Side-chain replacements in a minibinder against ClpP

The target is the proteolytic subunit of the ATP-dependent Clp protease (ClpP) from Planctopirus limnophila. Its site combines an exposed strand with neighboring helices and loops. The structures and effects described here are all computed predictions, with no experimental test behind them.

Target sequence: MKDELKNLGSDVTEVVIRINSVGGYVGEASAIYQLLKEHPANIHVKIDGEAISCASWIAMAGDKITIAEHGLMMVHDPSTWISGTADDLRKEAEVLDSYKEVIAGIYAARSGTDVEDVKKMMSDETWMTATQAKDKGFVDEISANKSKPEATNFKAVHIANWQMENIRRRQQLIEAANA

Starting binder, 64 residues: PRSLAEAWADVLENPDEIEGNRALIARSGGMAAIAIRNPDGSLTIILDHAEDEEEFEEFVERYQ

This is the structural model for those sequences.
Amino acid sequence: MKDELKNLGSDVTEVVIRINSVGGYVGEASAIYQLLKEHPANIHVKIDGEAISCASWIAMAGDKITIAEHGLMMVHDPSTWISGTADDLRKEAEVLDSYKEVIAGIYAARSGTDVEDVKKMMSDETWMTATQAKDKGFVDEISANKSKPEATNFKAVHIANWQMENIRRRQQLIEAANA
Amino acid sequence: PRSLAEAWADVLENPDEIEGNRALIARSGGMAAIAIRNPDGSLTIILDHAEDEEEFEEFVERYQ
């Protein structure tokens, strides 16, 4: 029964994730990674430019990961900005250590690199060219794409009702913020 | 507004509500995303950078 319900709302078998990002909040990235890992479709990650920080370990959720020939990947320690008492700072340090364990495990599982070596790469803030990322097992293939990305396929004829609602809400929020 | 992860979940779980059109997913923490249902039935999600509302607006317009 649960499996039948789980399959009713989706006919998508292929999901393409195109990444050109320097990252964002670790908590958001963690949730996105999990959603992609649990999704039944085949996930193809295409790094079009940069996969920096949490964008790089979101990329690790791909069943297939390709990187543009000129692409860059960077892995580093999670960080935050916080002010508070010494106890507040110590608690936040423990949270960051826990995130580092999780993130290092994600990279290690994908690349086959020993988790302690991954942690060293993260501490060193390791930048990788497309070739280096492939050689280290972080991506599967390098793409030499000279043509414009499939962005031109984004000019759709129709928008679903919930898509229009989201676009309208977004526009309303922008207009309210700027009034 | 919903979190970026909630927007991703909605698009991934309800792709049939996207009829080859763009869905604005959200922005949070410097990340911005938009989902597109392709004519062949596949789903493309663009993950890019947007630090503030102005950059997000530019991102949205780039994919309209």

Each step modifies the template, the best design so far, and is compared with it. Position numbers refer to the binder.

1. Problem: What follows from A to F at position 23, D to K at 48 and Q to I at 64? Only D48 has lasting contact, grazing target N20 and S21.

Solution: The calculation strongly disfavors the set. Binder F23 meets target H158, binder I64 brushes target I159, and the binder shifts. K48 grazes the same residues as before, though its positive charge may suit a spot near target K155 poorly.

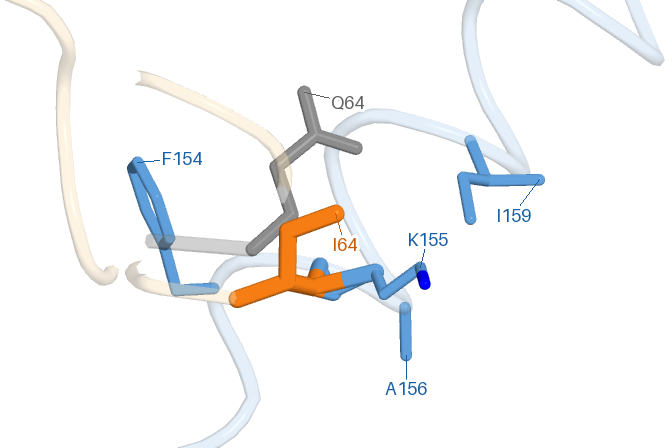
Q to I at position 64 near target F154, K155, A156 and I159, with the old side chain gray, the new one orange and target residues blue. These views use one predicted model apiece and draw its polar contacts as dashes; the text goes by what most predictions agree on, which may be fewer bonds.

2. Problem: Binder P15 rests on target S10 and V12, binder L43 lies against target V15, and binder E17 is free. How do P to Y at position 15, E to K at 17 and L to M at 43 fare?

Solution: They are predicted to weaken binding. M43 preserves leucine's contacts and K17 makes none, but Y15 loses target S10. Removing proline may also loosen the loop.

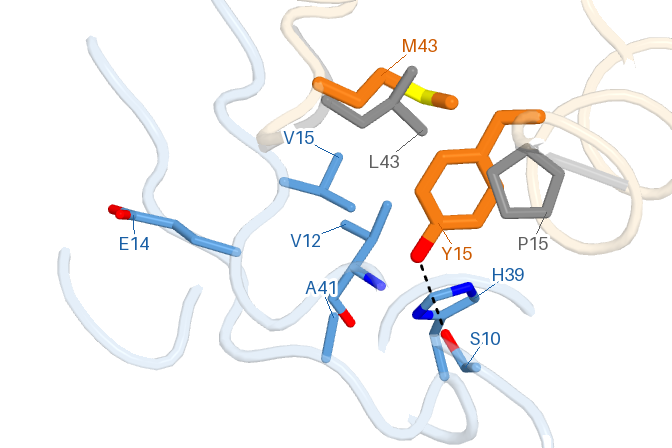
L to M at position 43 and P to Y at 15, near target S10, V12 and V15.

3. Problem: What about E to I at position 17, S to K at 42 and I to Y at 45? In the binder's third strand, S42 touches target E14 and I45 touches target I17.

Solution: The result is inferior by the score. Binder K42 forms a salt bridge with target E14 and binder Y45 adds target V15, but binder L12 loses its backbone hydrogen bond to target H39. The bulky ring may displace the binder.

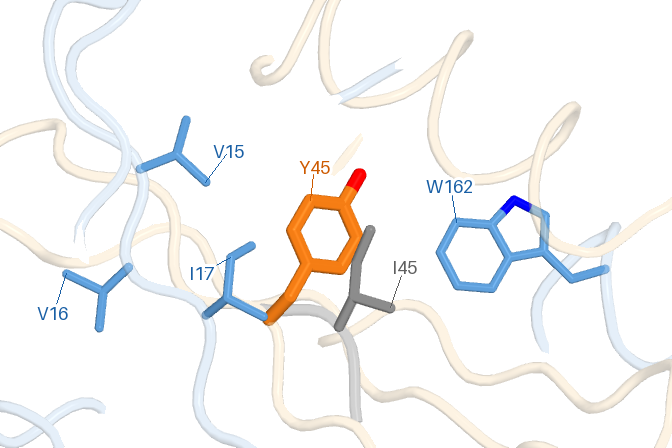
I to Y at position 45, with target V15, V16, I17 and W162.

4. Problem: Binder N21 is free, G29 grazes target G23 through Y25, and L43 covers target V15. What do N to D at position 21, G to A at 29 and L to T at 43 do?

Solution: They are expected to hurt considerably. Although A29 gains packing against target Y25, T43 loses target V15, keeping only its backbone bonds. Threonine is probably too short and polar here.

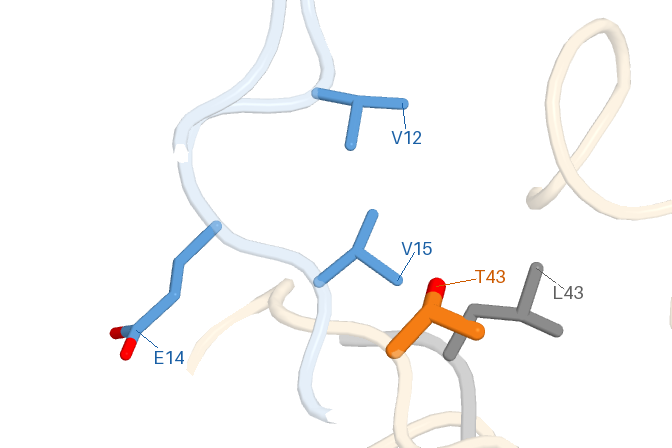
L to T at position 43, beside target V12, E14 and V15.

5. Problem: How does the template take T to W at position 44, D to Q at 48 and Y to M at 63? T44 touches target R18, D48 skims target N20 and S21, and Y63 has no steady partner.

Solution: Predicted binding weakens. W44 spans target V16 and R18, but binder S42 leaves target E14. Tryptophan may be too large for the paired strands to stay in place.

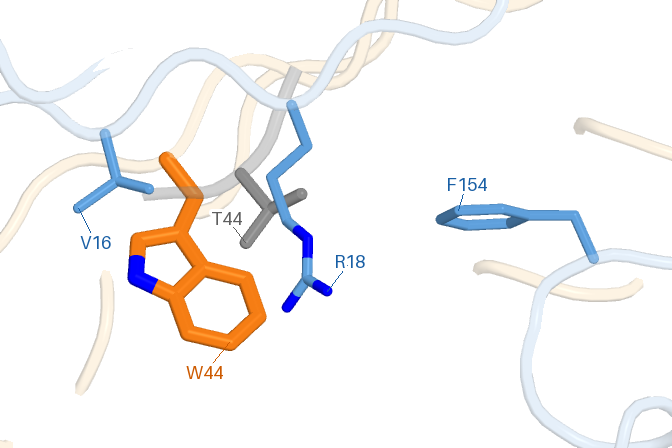
T to W at position 44, with target V16, R18 and F154.

6. Problem: Binder V11, N21 and E57 have no steady target contacts. What comes of V to Y at position 11, N to E at 21 and E to Y at 57?

Solution: The combination is disfavored by the calculation. Only Y57 finds a partner, target I167, and the binder moves. The contacts do not explain the decline.

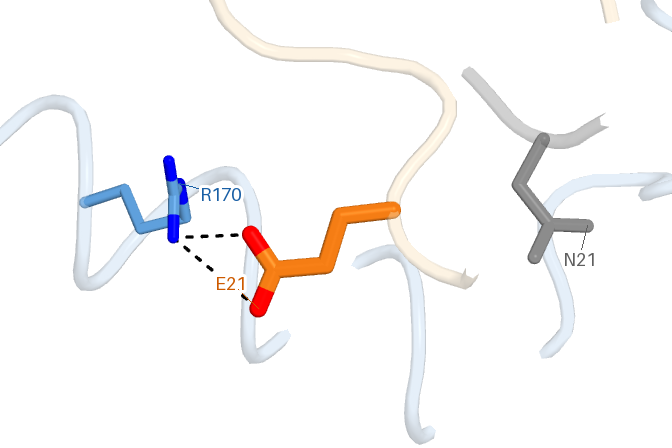
N to E at position 21, with target R170.

7. Problem: What happens with V to I at position 11, D to L at 16 and I to Q at 36? Of the old residues, only D16 reaches the target, lightly, at G9.

Solution: The design is inferior by the score. Binder I11 settles against target E28, A31, I32 and L35, but binder P15 and L43 lose target V12 and V15. The repositioning seems to cost more than it gains.

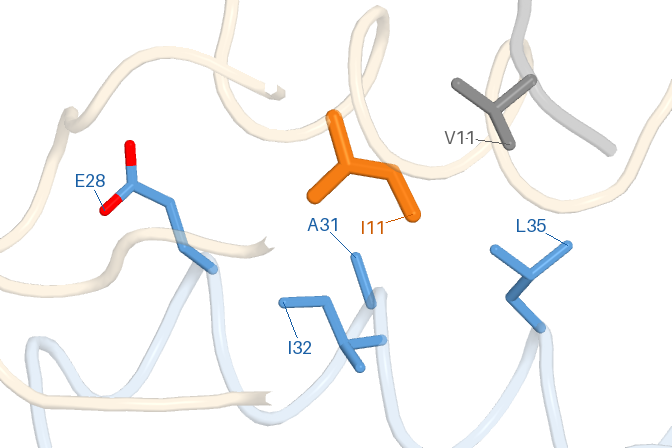
V to I at position 11, facing target E28, A31, I32 and L35.

8. Problem: In the first helix, binder W8 covers target I17, I32 and L36. Binder H49 touches target V22, and E57 is free. How do W to F at position 8, H to D at 49 and E to D at 57 perform?

Solution: They are predicted to strengthen binding, and all three enter the template. F8 retains only target I32. D49 hydrogen-bonds to target S21 and the V22 backbone, and binder D48 and D49 both form salt bridges with target K155. This polar network plausibly drives the gain, though no replacement is isolated.

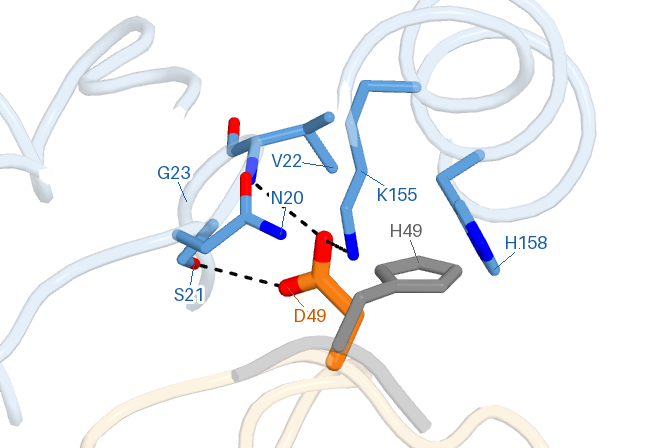
H to D at position 49, with target N20, S21, V22 and K155.

9. Problem: What is the effect of M to L at position 31 and D to Q at 48? M31 lies against target G23, G24 and C54, while D48 touches target N20 and pairs with target K155.

Solution: The pair is expected to hurt. L31 makes only glancing contacts, and neutral Q48 keeps N20 without the salt bridge. Either loss could be responsible.

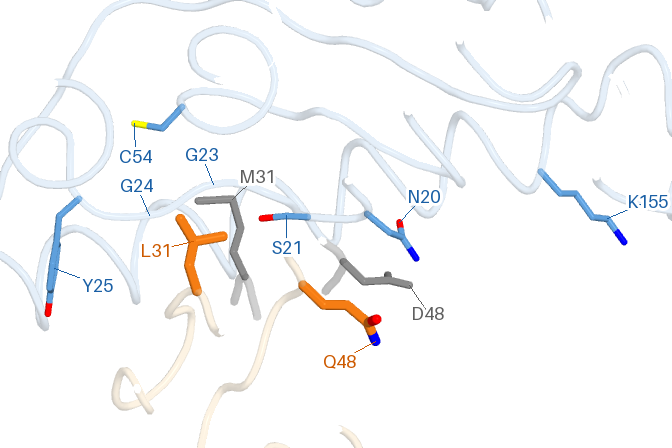
M to L at position 31 and D to Q at 48, near target N20, G23, G24, C54 and K155.

10. Problem: Binder E13 is free and T44 leans on target R18. What do E to N at position 13 and T to V at 44 achieve?

Solution: The score is essentially unchanged, so the template stays. V44 adds target V16, and N13 touches nothing. Valine's resemblance to threonine in shape probably makes it tolerable.

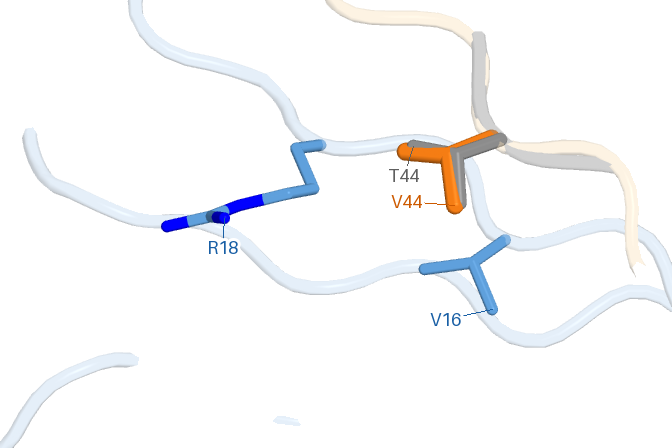
T to V at position 44, beside target V16 and R18.

11. Problem: Binder L4 and F8 both press on target I32, and R37 skims target D11 and V12. How do L to K at position 4, F to L at 8 and R to M at 37 compare?

Solution: Predicted binding is much weaker. K4 and L8 still reach I32, and K4 adds target E28, but binder L47 loses target I58 and binder D48 loses its salt bridge. A charge and a smaller side chain may reseat the helix on this hydrophobic patch.

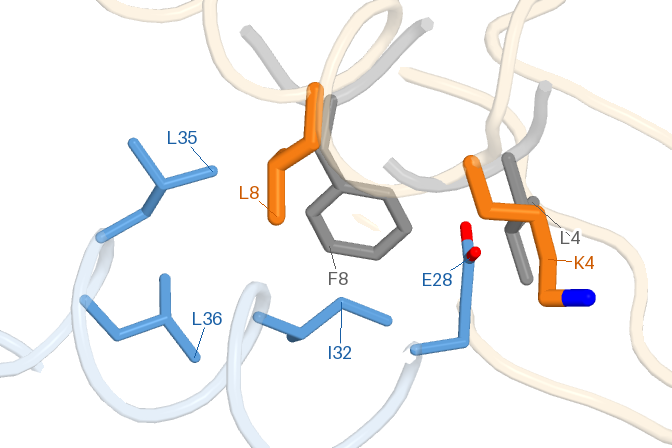
L to K at position 4 and F to L at 8, against target E28, I32, L35 and L36.

12. Problem: What results from S to R at position 28, I to V at 34 and D to H at 49? S28 hydrogen-bonds to target E28, I34 is free, and D49 engages target S21, V22 and K155.

Solution: The calculation disfavors them. Binder R28 gains a salt bridge with target E28, but H49 merely rests on target V22 and W162. Losing aspartate's polar bonds is the likely cost, consistent with step 8.

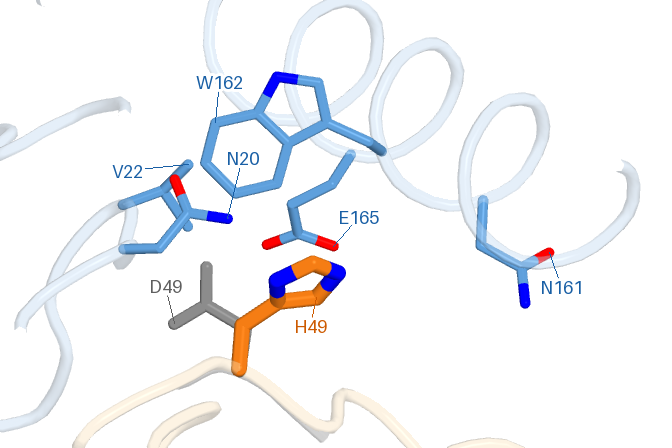
D to H at position 49, near target N20, V22 and W162.

13. Problem: Binder A5 has a backbone hydrogen bond with target E28, and A9 touches target L35. What does A to Q at positions 5 and 9 bring?

Solution: It is expected neither to help nor to hurt, and is not kept. Q5 trades the bond for contact with target A31, while Q9 retains L35. Both positions apparently have room for longer side chains.

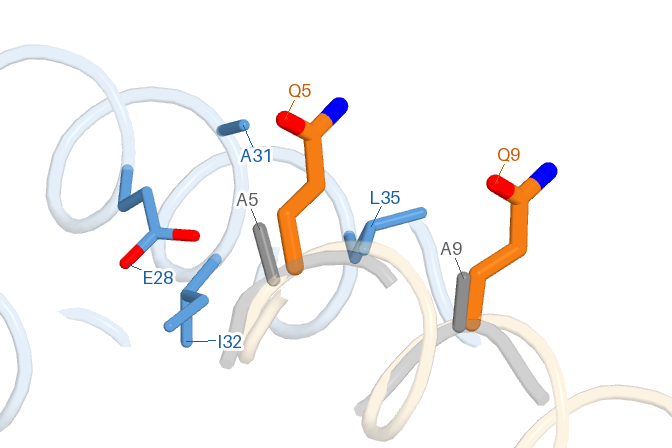
A to Q at positions 5 and 9, along target E28, A31, I32 and L35.

14. Problem: Binder E19 is free, I46 touches target R18, and E51 sits near the like-charged target E165. How do E to P at position 19, I to A at 46 and E to R at 51 fare?

Solution: This design is superior by the score and becomes the template. P19 has no steady contact, A46 scarcely reaches R18, and R51 acquires its own like-charged neighbor, target K155. Contacts explain little, though proline may stiffen the loop.

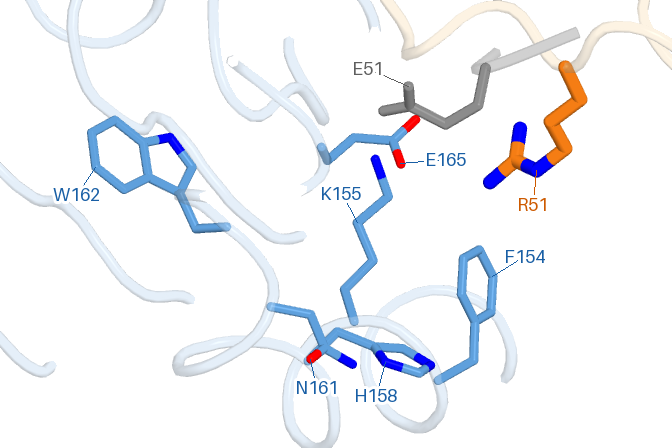
E to R at position 51, near target K155, W162 and E165.

15. Problem: What do M to L at position 31 and D to Q at 48 do on this template? M31 now touches target G23 and G24, and D48 touches only target N20.

Solution: The calculation favors them, and both are kept. L31 packs against target Y25, Q48 retains N20, and binder D49 gains a backbone bond with target N20. The reversal from step 9 may arise because there is no longer a salt bridge or C54 contact to lose.

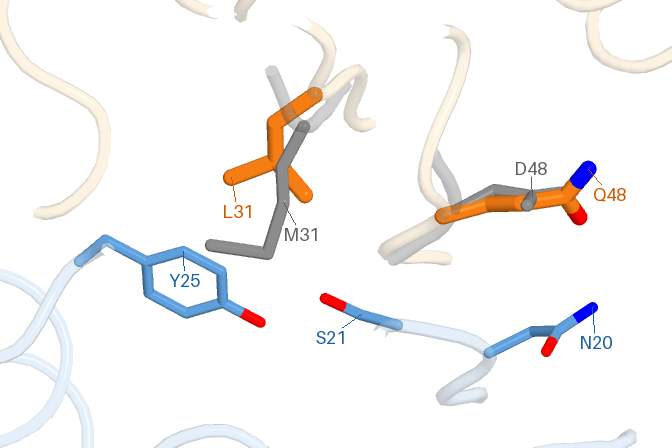
M to L at position 31 and D to Q at 48, with target N20, S21 and Y25.

The best design combines steps 8, 14 and 15. It is far superior to the start by the score, and its interface is predicted with confidence.

Final binder: PRSLAEAFADVLENPDEIPGNRALIARSGGLAAIAIRNPDGSLTIALQDARDEEEFDEFVERYQ

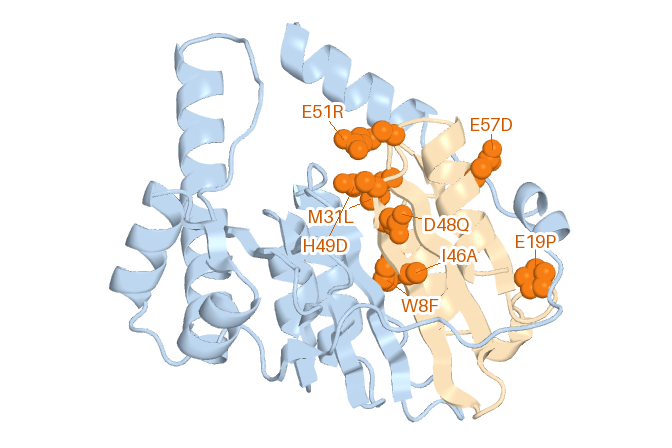
The final complex, with the target pale blue, the binder pale orange and the changed side chains as orange spheres.

The predictions favor a binder strand whose positions 43, 45, 47 and 49 pair through the backbone with target E14, V16, R18 and N20. Aliphatic side chains suit 43, 45 and 47, and aspartate at 49 supplies hydrogen bonds to target S21 and V22. Hydrophobic helix residues L4, F8 and L12 cover target I32, L36 and V15, while binder P15 rests on target V12. Binder V11, P19, A23 and I25 gather around target W162.

Since every step combines replacements, the cautions are inferences: avoid large aromatics at 44 and 45, a short polar residue at 43, histidine at 49, and lysine at 4 together with leucine at 8. Leucine at 31 with glutamine at 48 is favored on one template and disfavored on another, so such choices need judging in context.